# A nanobody against NAD(P)H dehydrogenase subunit J

The nanobody covered a surface of Bacillota NAD(P)H dehydrogenase subunit J made of several strands, their adjoining loops, a helical edge and the amino terminus. All structures were computer models, and every effect on binding was forecast from them rather than measured.

Target sequence: MPGSSIPSTVIDGLKDKFPAIEVSENLTITVPEAELLSFMRELRDNPDYDFNFLTNLTAVDYPDNFTVIYNLVSFKYGYTLMAKVNLGKDEPAVSSLTSLWGSADWQEREVYDLFGIIFTGRHNLTRILLEDGFAGYPLRKDFQWVGGRE

Starting nanobody: QVQLVESGGGLVQAGGSLRLSCAASGSISGSNIMGWYRQAPGKERELVAAIDRRGYAEYADSVKGRFTISRDNAKNTVYLQMNSLKPEDTAVYYCNFFEFWFSIDYVGHTRYWGKGTPVTVSS

Modelled complex:
């Protein structure tokens, strides 16, 4: 199964507009952190794509970086898209997607609570699964990522 | 396999209301988006509304403010409340079930269609 199920013309158009994205053999799209919000806005707002559902937002703790993984659906066209952003581990931060999809709110809070990744440009980034004052982020360092189906 | 059973269609006067239902049954193992398409005679099938399991909904511009999509996750059932109906809403309405699964490196998905339920809005 590919990471994304979208026409090659959609991929080509995205590469033309965002030349810094990397598309893997399995059609997973890696987006530079600085371009994430504009890339995601293009996916939602362009009527030829119409990605109106952010169905999953999660993260993986790799040895040298965090990777945030986004799964998007265009219900209109039956497209699925997997996007990834790599973040350095010193003060990991990425733009919030709550301005685009309401479903980003709770999912970003979960990732913050478990990994300590900051989602910038949003309100109320507070812990939801662990108490305020809980020391640390339980899905860093101590475990292989279990939420990533590994 | 997922089976979809639509109900609630029929004939209604302009300005009236109908409520469509679609129940999904069978082996449902993934996350999903449920929704409604419609197809008028001689026209292409078009999206009407869709809703995910958390209740986030999307609507076609032509129905915003008049139609409301909702779902009951325990029953795997989606509803379309259609108010202020117009003759141009006349179509066969199709339930759609888009099921998907994620891993780190791929997404699996399957789309199922209902048989359709006719809606006629007379002037």
């Amino acid at each position: 199964m590919p990471g994304s199920s979208i026409p090659s013309t959609v991929i080509d158009g995205l590469k033309d507009k965002f030349p810094a994205i990397e598309v893997s053999e399995n059609l997973t799209i890696t987006v530079p952190e600085a371009e994430l919000l504009s890339f995601m806005r293009e996916l939602r707002d362009n009527p030829d794509y119409d990605f109106n559902f952010l169905t999953n937002l999660t993260a993986v703790d790799y040895p040298d970086n965090f990777t945030v993984i986004y799964n998007l659906v265009s219900f209109k066209y039956g497209y699925t898209l997997m996007a990834k952003v790599n973040l350095g581990k010193d003060e990991p931060a990425v733009s919030s997607l709550t301005s685009l999809w309401g479903s980003a709110d709770w999912q970003e809070r979960e990732v913050y609570d478990l990994f300590g990744i900051i989602f910038t440009g949003r309100h109320n980034l507070t812990r939801i699964l662990l108490e305020d004052g809980f020391a640390g982020y339980p899905l860093r360092k101590d475990f292989q990522w279990v939420g990533g189906r590994e | 396999q997922v089976q979809l059973v639509e109900s609630g269609g029929g004939l209604v006067q302009a300005g009236g209301s109908l409520r469509l239902s679609c129940a999904a049954s069978g082996s449902i193992s993934g996350s999903n988006i449920m929704g409604w398409y419609r197809q008028a005679p001689g026209k292409e099938r078009e999206l009407v509304a869709a809703i995910d399991r958390r209740g986030y909904a999307e609507y076609a511009d032509s129905v915003k403010g008049r139609f409301t999509i909702s779902r009951d996750n325990a029953k795997n059932t989606v509803y379309l409340q259609m108010n202020s109906l117009k003759p141009e809403d006349t179509a066969v309405y199709y339930c759609n079930f888009f099921e998907f699964w994620f891993s780190i490196d791929y997404v699996g998905h399957t789309r199922y269609w209902g048989k359709g339920t006719p809606v006629t809005v007379s002037s």

Numbering ran sequentially along each chain, without an antibody numbering scheme. Each candidate carried substitutions in the incumbent, the best design up to that point, and was compared with it.

## 1. Tyrosine 106 to proline

Changing tyrosine 106 to proline in CDR3 gave a better predicted binder, which became the incumbent. The tyrosine had rested on target Met1, whereas proline found no steady partner. Binder Phe102 gained contacts with target Leu72 and Leu81, although binder Tyr37 lost its hydrogen bonds to the target backbone. Proline restricts the backbone, so it may have helped by shaping the loop.

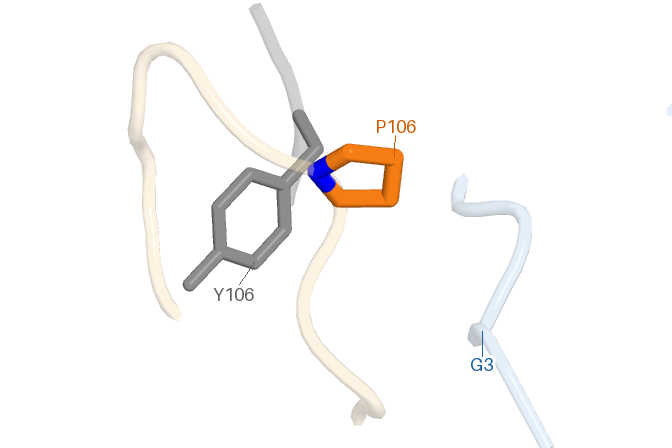
Tyrosine 106 to proline near target Gly3, with the old side chain gray, the new one orange and target residues blue. Here and below, any dashes link polar atoms that lie close in one sampled model; some don't hold up in repeat predictions, and the text doesn't count them.

## 2. Glutamate 58 to asparagine

In CDR2, glutamate 58 to asparagine was predicted to be advantageous and was carried forward. Both side chains lay against target Asn52 and Phe53, so the contacts did not explain the gain. A shorter, uncharged group may have suited this neutral patch.

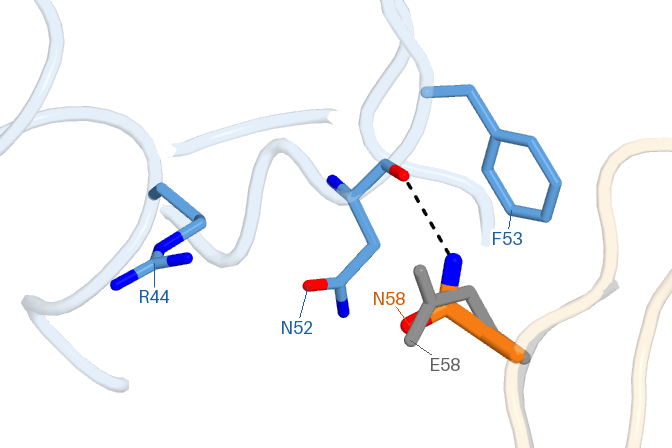
Glutamate 58 to asparagine, with target Arg44, Asn52 and Phe53.

## 3. Glycine 30 to serine

Glycine 30 to serine, in CDR1, was predicted to be tolerated, with about the same result as the incumbent, which stayed. Neither residue touched the target consistently.

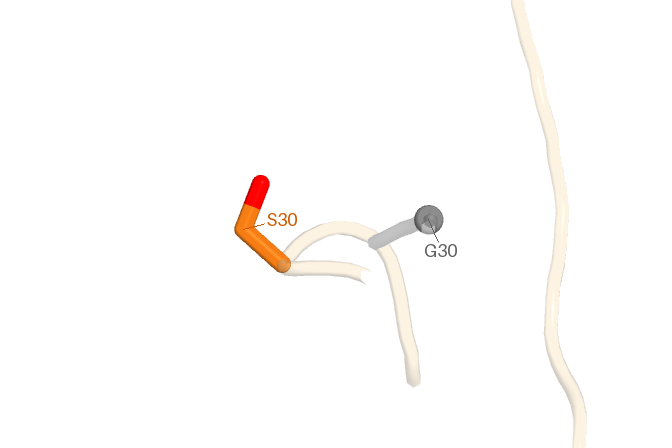
Glycine 30 to serine, with no target residue near enough to draw.

## 4. Asparagine 96 to leucine

The candidate with asparagine 96 to leucine, at the base of CDR3, was a far poorer predicted binder and was dropped. Leucine met target Phe75 just as asparagine had, while binder Asn58 lost touch with target Phe53. Those contacts hardly accounted for so large a setback, but a greasier side chain was evidently no automatic benefit beside an aromatic ring.

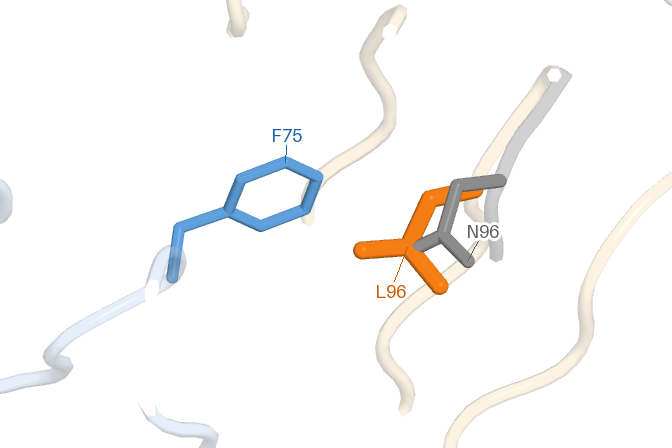
Asparagine 96 to leucine beside target Phe75.

## 5. Phenylalanine 98 to glycine

Phenylalanine 98 to glycine in CDR3 was predicted to destabilize the complex severely and was not kept. The ring had covered target Val73, Phe75 and Gly78. Glycine held no lasting contact, and the nanobody adopted a different pose, suggesting that hydrophobic bulk here helped to seat it.

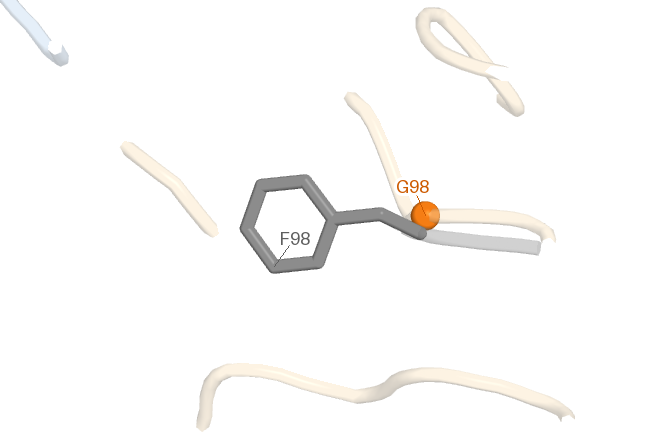
Phenylalanine 98 to glycine, with no target residue within drawing range.

## 6. Asparagine 58 to aspartate and proline 106 to tyrosine

Pairing asparagine 58 to aspartate with proline 106 to tyrosine underperformed in silico, leaving the incumbent in place. Aspartate hydrogen-bonded to target Asn52 but gave up Phe53 and brought a negative charge close to target Asp50. Proline had grazed target Gly3 and Ser4; the restored tyrosine only brushed Met82, and binder Phe102 lost target Leu72. Charge repulsion and altered loop shape were both plausible causes, and could not be separated.

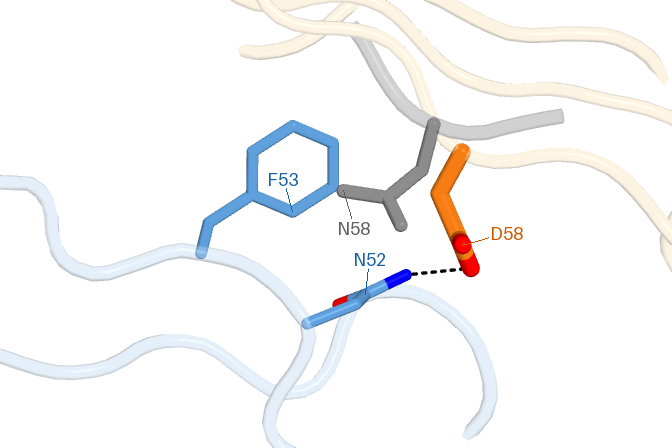
Asparagine 58 to aspartate, with target Asn52 and Phe53.

## 7. Proline 106 to threonine

Proline 106 to threonine yielded a poorer predicted binder and was set aside. Threonine exchanged proline's faint contacts for equally faint ones with target Met1, Asn26 and Met82. Binder Phe102 again lost target Leu72, and binder Phe100 lost target Thr80. As with tyrosine, the pattern suggested that proline mattered through the positioning of its neighbors.

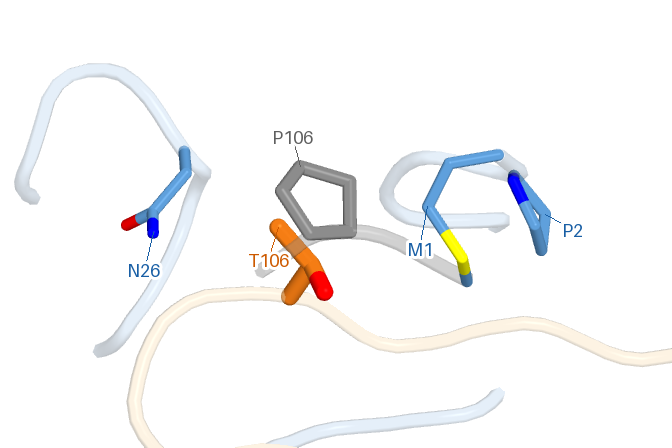
Proline 106 to threonine, with target Met1, Pro2 and Asn26.

## 8. Phenylalanine 102 to leucine

In CDR3, phenylalanine 102 to leucine was predicted to be damaging, so the incumbent stood. The ring had spread across target Asn71, Leu72, Val73, Thr80, Leu81 and Met82, whereas leucine reached only Asn56 and Asn71. The smaller side chain probably could not cover this largely nonpolar strand surface.

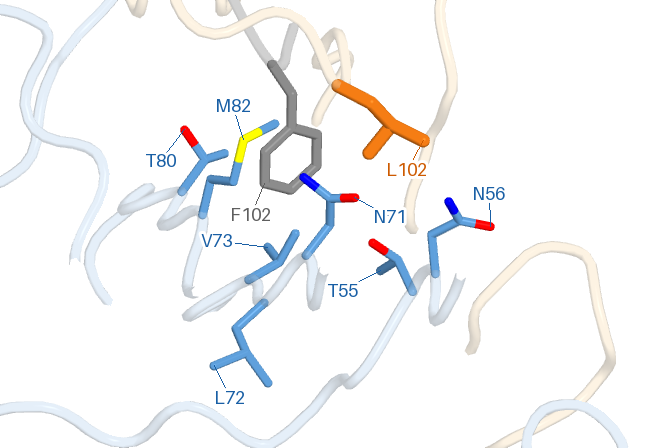
Phenylalanine 102 to leucine amid target Thr55, Asn56, Asn71, Leu72, Val73, Thr80 and Met82.

## 9. Aspartate 52 to glycine

Aspartate 52 to glycine, in CDR2, underperformed in silico and was discarded. Aspartate had leaned on target Phe53, which glycine scarcely reached. Lost packing, or glycine's added flexibility, may have been responsible.

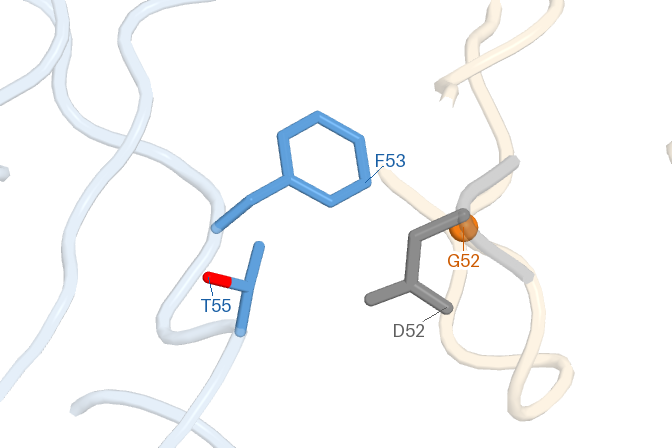
Aspartate 52 to glycine near target Phe53 and Thr55.

## 10. Phenylalanine 102 to isoleucine

Phenylalanine 102 to isoleucine was predicted to destabilize the complex and was not retained. Like leucine, isoleucine touched target Asn56 and Asn71 and abandoned the rest of the ring's footprint. Hydrophobicity alone seemed insufficient without a broad, flat side chain.

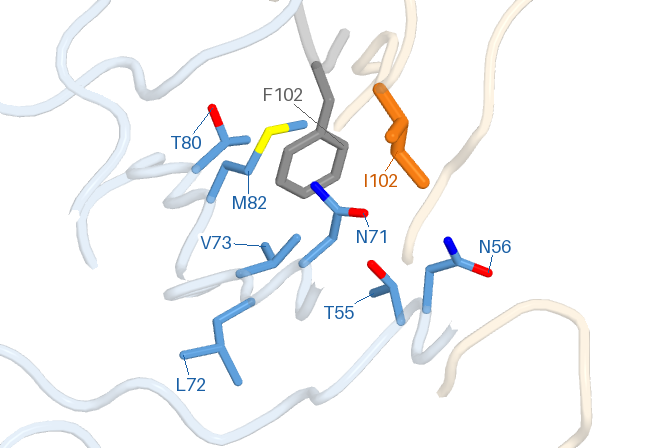
Phenylalanine 102 to isoleucine amid target Thr55, Asn56, Asn71, Leu72, Val73, Thr80 and Met82.

## 11. Phenylalanine 98 to valine and phenylalanine 100 to tryptophan

Together, phenylalanine 98 to valine and phenylalanine 100 to tryptophan made a much poorer predicted binder, and neither was kept. The original CDR3 rings had shared target Val73, with Phe98 also reaching target Phe75 and Gly78, and Phe100 reaching target Thr80. The candidate could not be placed reliably, leaving its contacts unknown. Shrinking one side chain while enlarging the other may have spoiled the fit.

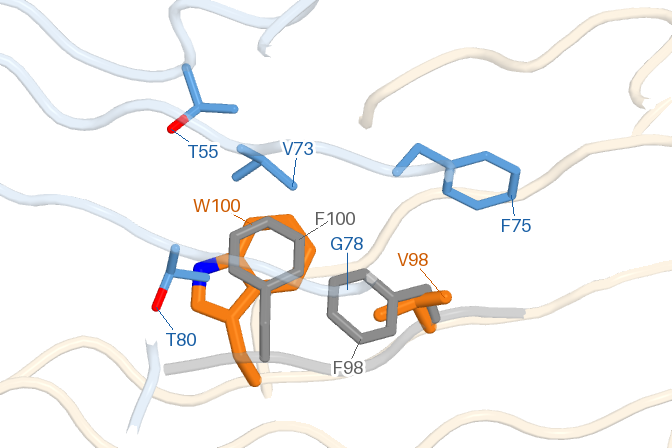
Phenylalanine 98 to valine and phenylalanine 100 to tryptophan, overlaid on the earlier pose with target Thr55, Val73, Phe75, Gly78 and Thr80.

## 12. Tyrosine 56 to leucine

Tyrosine 56 to leucine in CDR2 was predicted to be highly damaging and went no further. Tyrosine had lain against the target's helical Gly102 and Ser103; leucine kept only Ser103. Binder Arg54 also traded packing on target Trp106 for a hydrogen bond to Gln107. A flat ring probably suited the backbone exposed at the glycine better than a branched chain did.

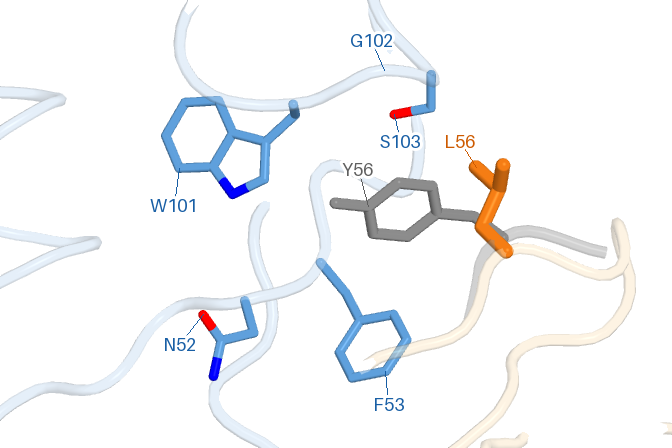
Tyrosine 56 to leucine, with target Asn52, Phe53, Trp101, Gly102 and Ser103.

## 13. Phenylalanine 98 to methionine and serine 103 to threonine

Phenylalanine 98 to methionine combined with serine 103 to threonine, both in CDR3, outperformed the incumbent in silico and replaced it. Methionine kept target Phe75 but released Val73 and Gly78. Serine had only skimmed target Asn26, whereas threonine's backbone hydrogen-bonded to the backbone of target Gly3 and Ser5. Binder Trp101 and His109 gained hydrogen bonds to target Thr80 and Gly78, respectively. These bonds may have outweighed the lost packing, but neither substitution could be credited alone.

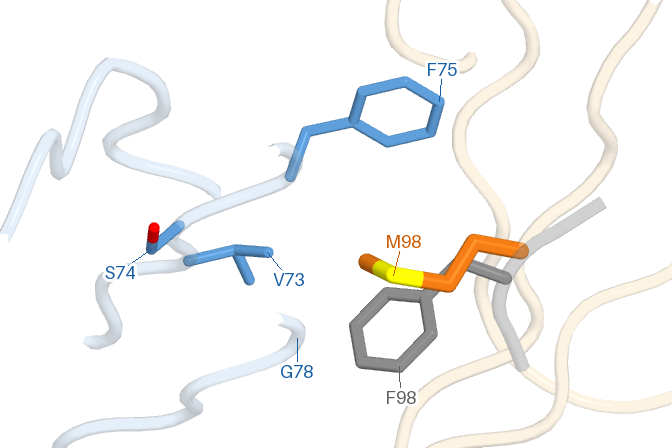
Phenylalanine 98 to methionine, with target Val73, Ser74, Phe75 and Gly78.

## 14. Phenylalanine 102 to leucine and glycine 108 to leucine

The candidate combining phenylalanine 102 to leucine with glycine 108 to leucine underperformed badly in silico and was dropped. Binder Leu102 again retreated to target Asn56 and Asn71. Further along CDR3, Gly108's backbone hydrogen bond to target Ser5 gave way to leucine packing on target Pro2, and the pose shifted. Leu102 had already been unfavorable in an earlier incumbent, so the blame could not be assigned to Leu108 alone.

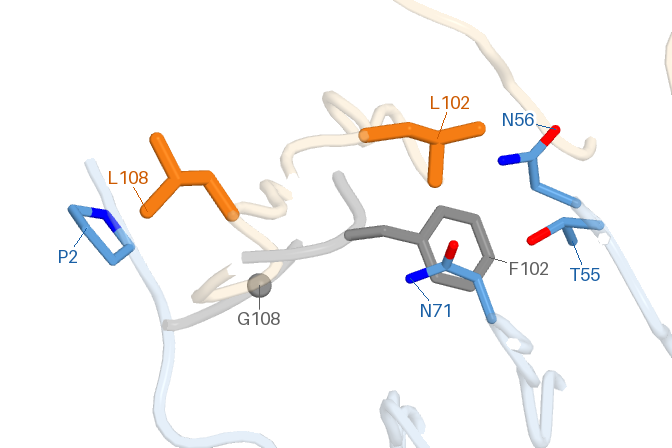
Phenylalanine 102 to leucine and glycine 108 to leucine, with target Pro2, Thr55, Asn56 and Asn71.

## 15. Glycine 108 to threonine

On its own, glycine 108 to threonine was predicted to destabilize the complex greatly, and the incumbent remained. Threonine lost glycine's hydrogen bond to target Ser5 and merely brushed Gly3. Binder Trp101 and Arg111 also lost hydrogen bonds to target Thr80 and Lys76, respectively. Glycine probably allowed a close approach or backbone turn that neither threonine nor leucine could match.

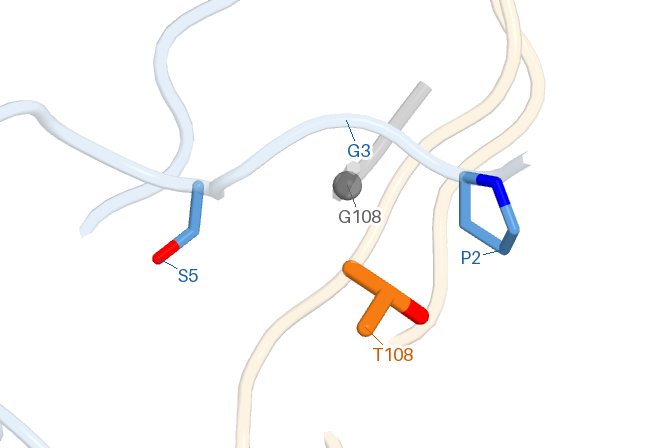
Glycine 108 to threonine, with target Pro2, Gly3 and Ser5.

## The final design and what this target wanted

Candidate 13 was the best overall, a far better predicted binder than the start, with a confidently modelled interface. It carried tyrosine 106 to proline, glutamate 58 to asparagine, phenylalanine 98 to methionine and serine 103 to threonine.

Final nanobody: QVQLVESGGGLVQAGGSLRLSCAASGSISGSNIMGWYRQAPGKERELVAAIDRRGYANYADSVKGRFTISRDNAKNTVYLQMNSLKPEDTAVYYCNFMEFWFTIDPVGHTRYWGKGTPVTVSS

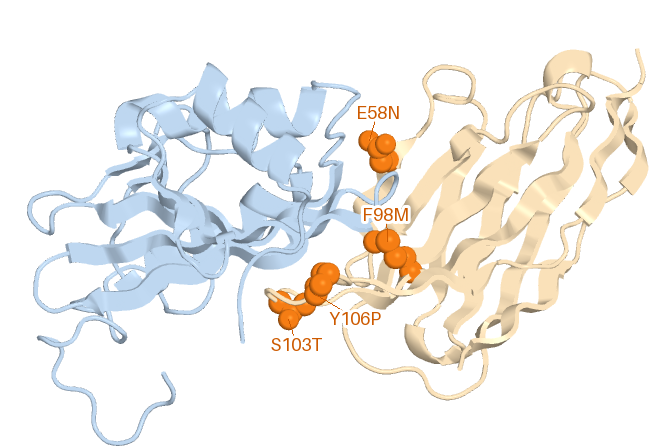
The final complex, with the target pale blue, the binder pale orange and the substituted side chains as orange spheres.

The predictions favored aromatic rings at binder position 102, over the target strands around Leu72 and Leu81, and at binder position 56, against target Gly102 and Ser103. Target Phe75 was surrounded by binder Ile33, Tyr37, Leu47, Ala50, Asn96 and Met98, with position 98 apparently needing a sizeable hydrophobic side chain. Beside target Asn52 and Phe53, they favored neutral asparagine at binder position 58 and retaining Asp52. CDR3 fared best with Pro106, Gly108 and, alongside Met98, Thr103, its backbone hydrogen-bonding to the target's amino terminus.

The changes to avoid, by these predictions, were branched aliphatic replacements for binder Tyr56 or Phe102, glycine at 52 or 98, leucine at 96, added bulk at 108 and, probably, negative charge at 58.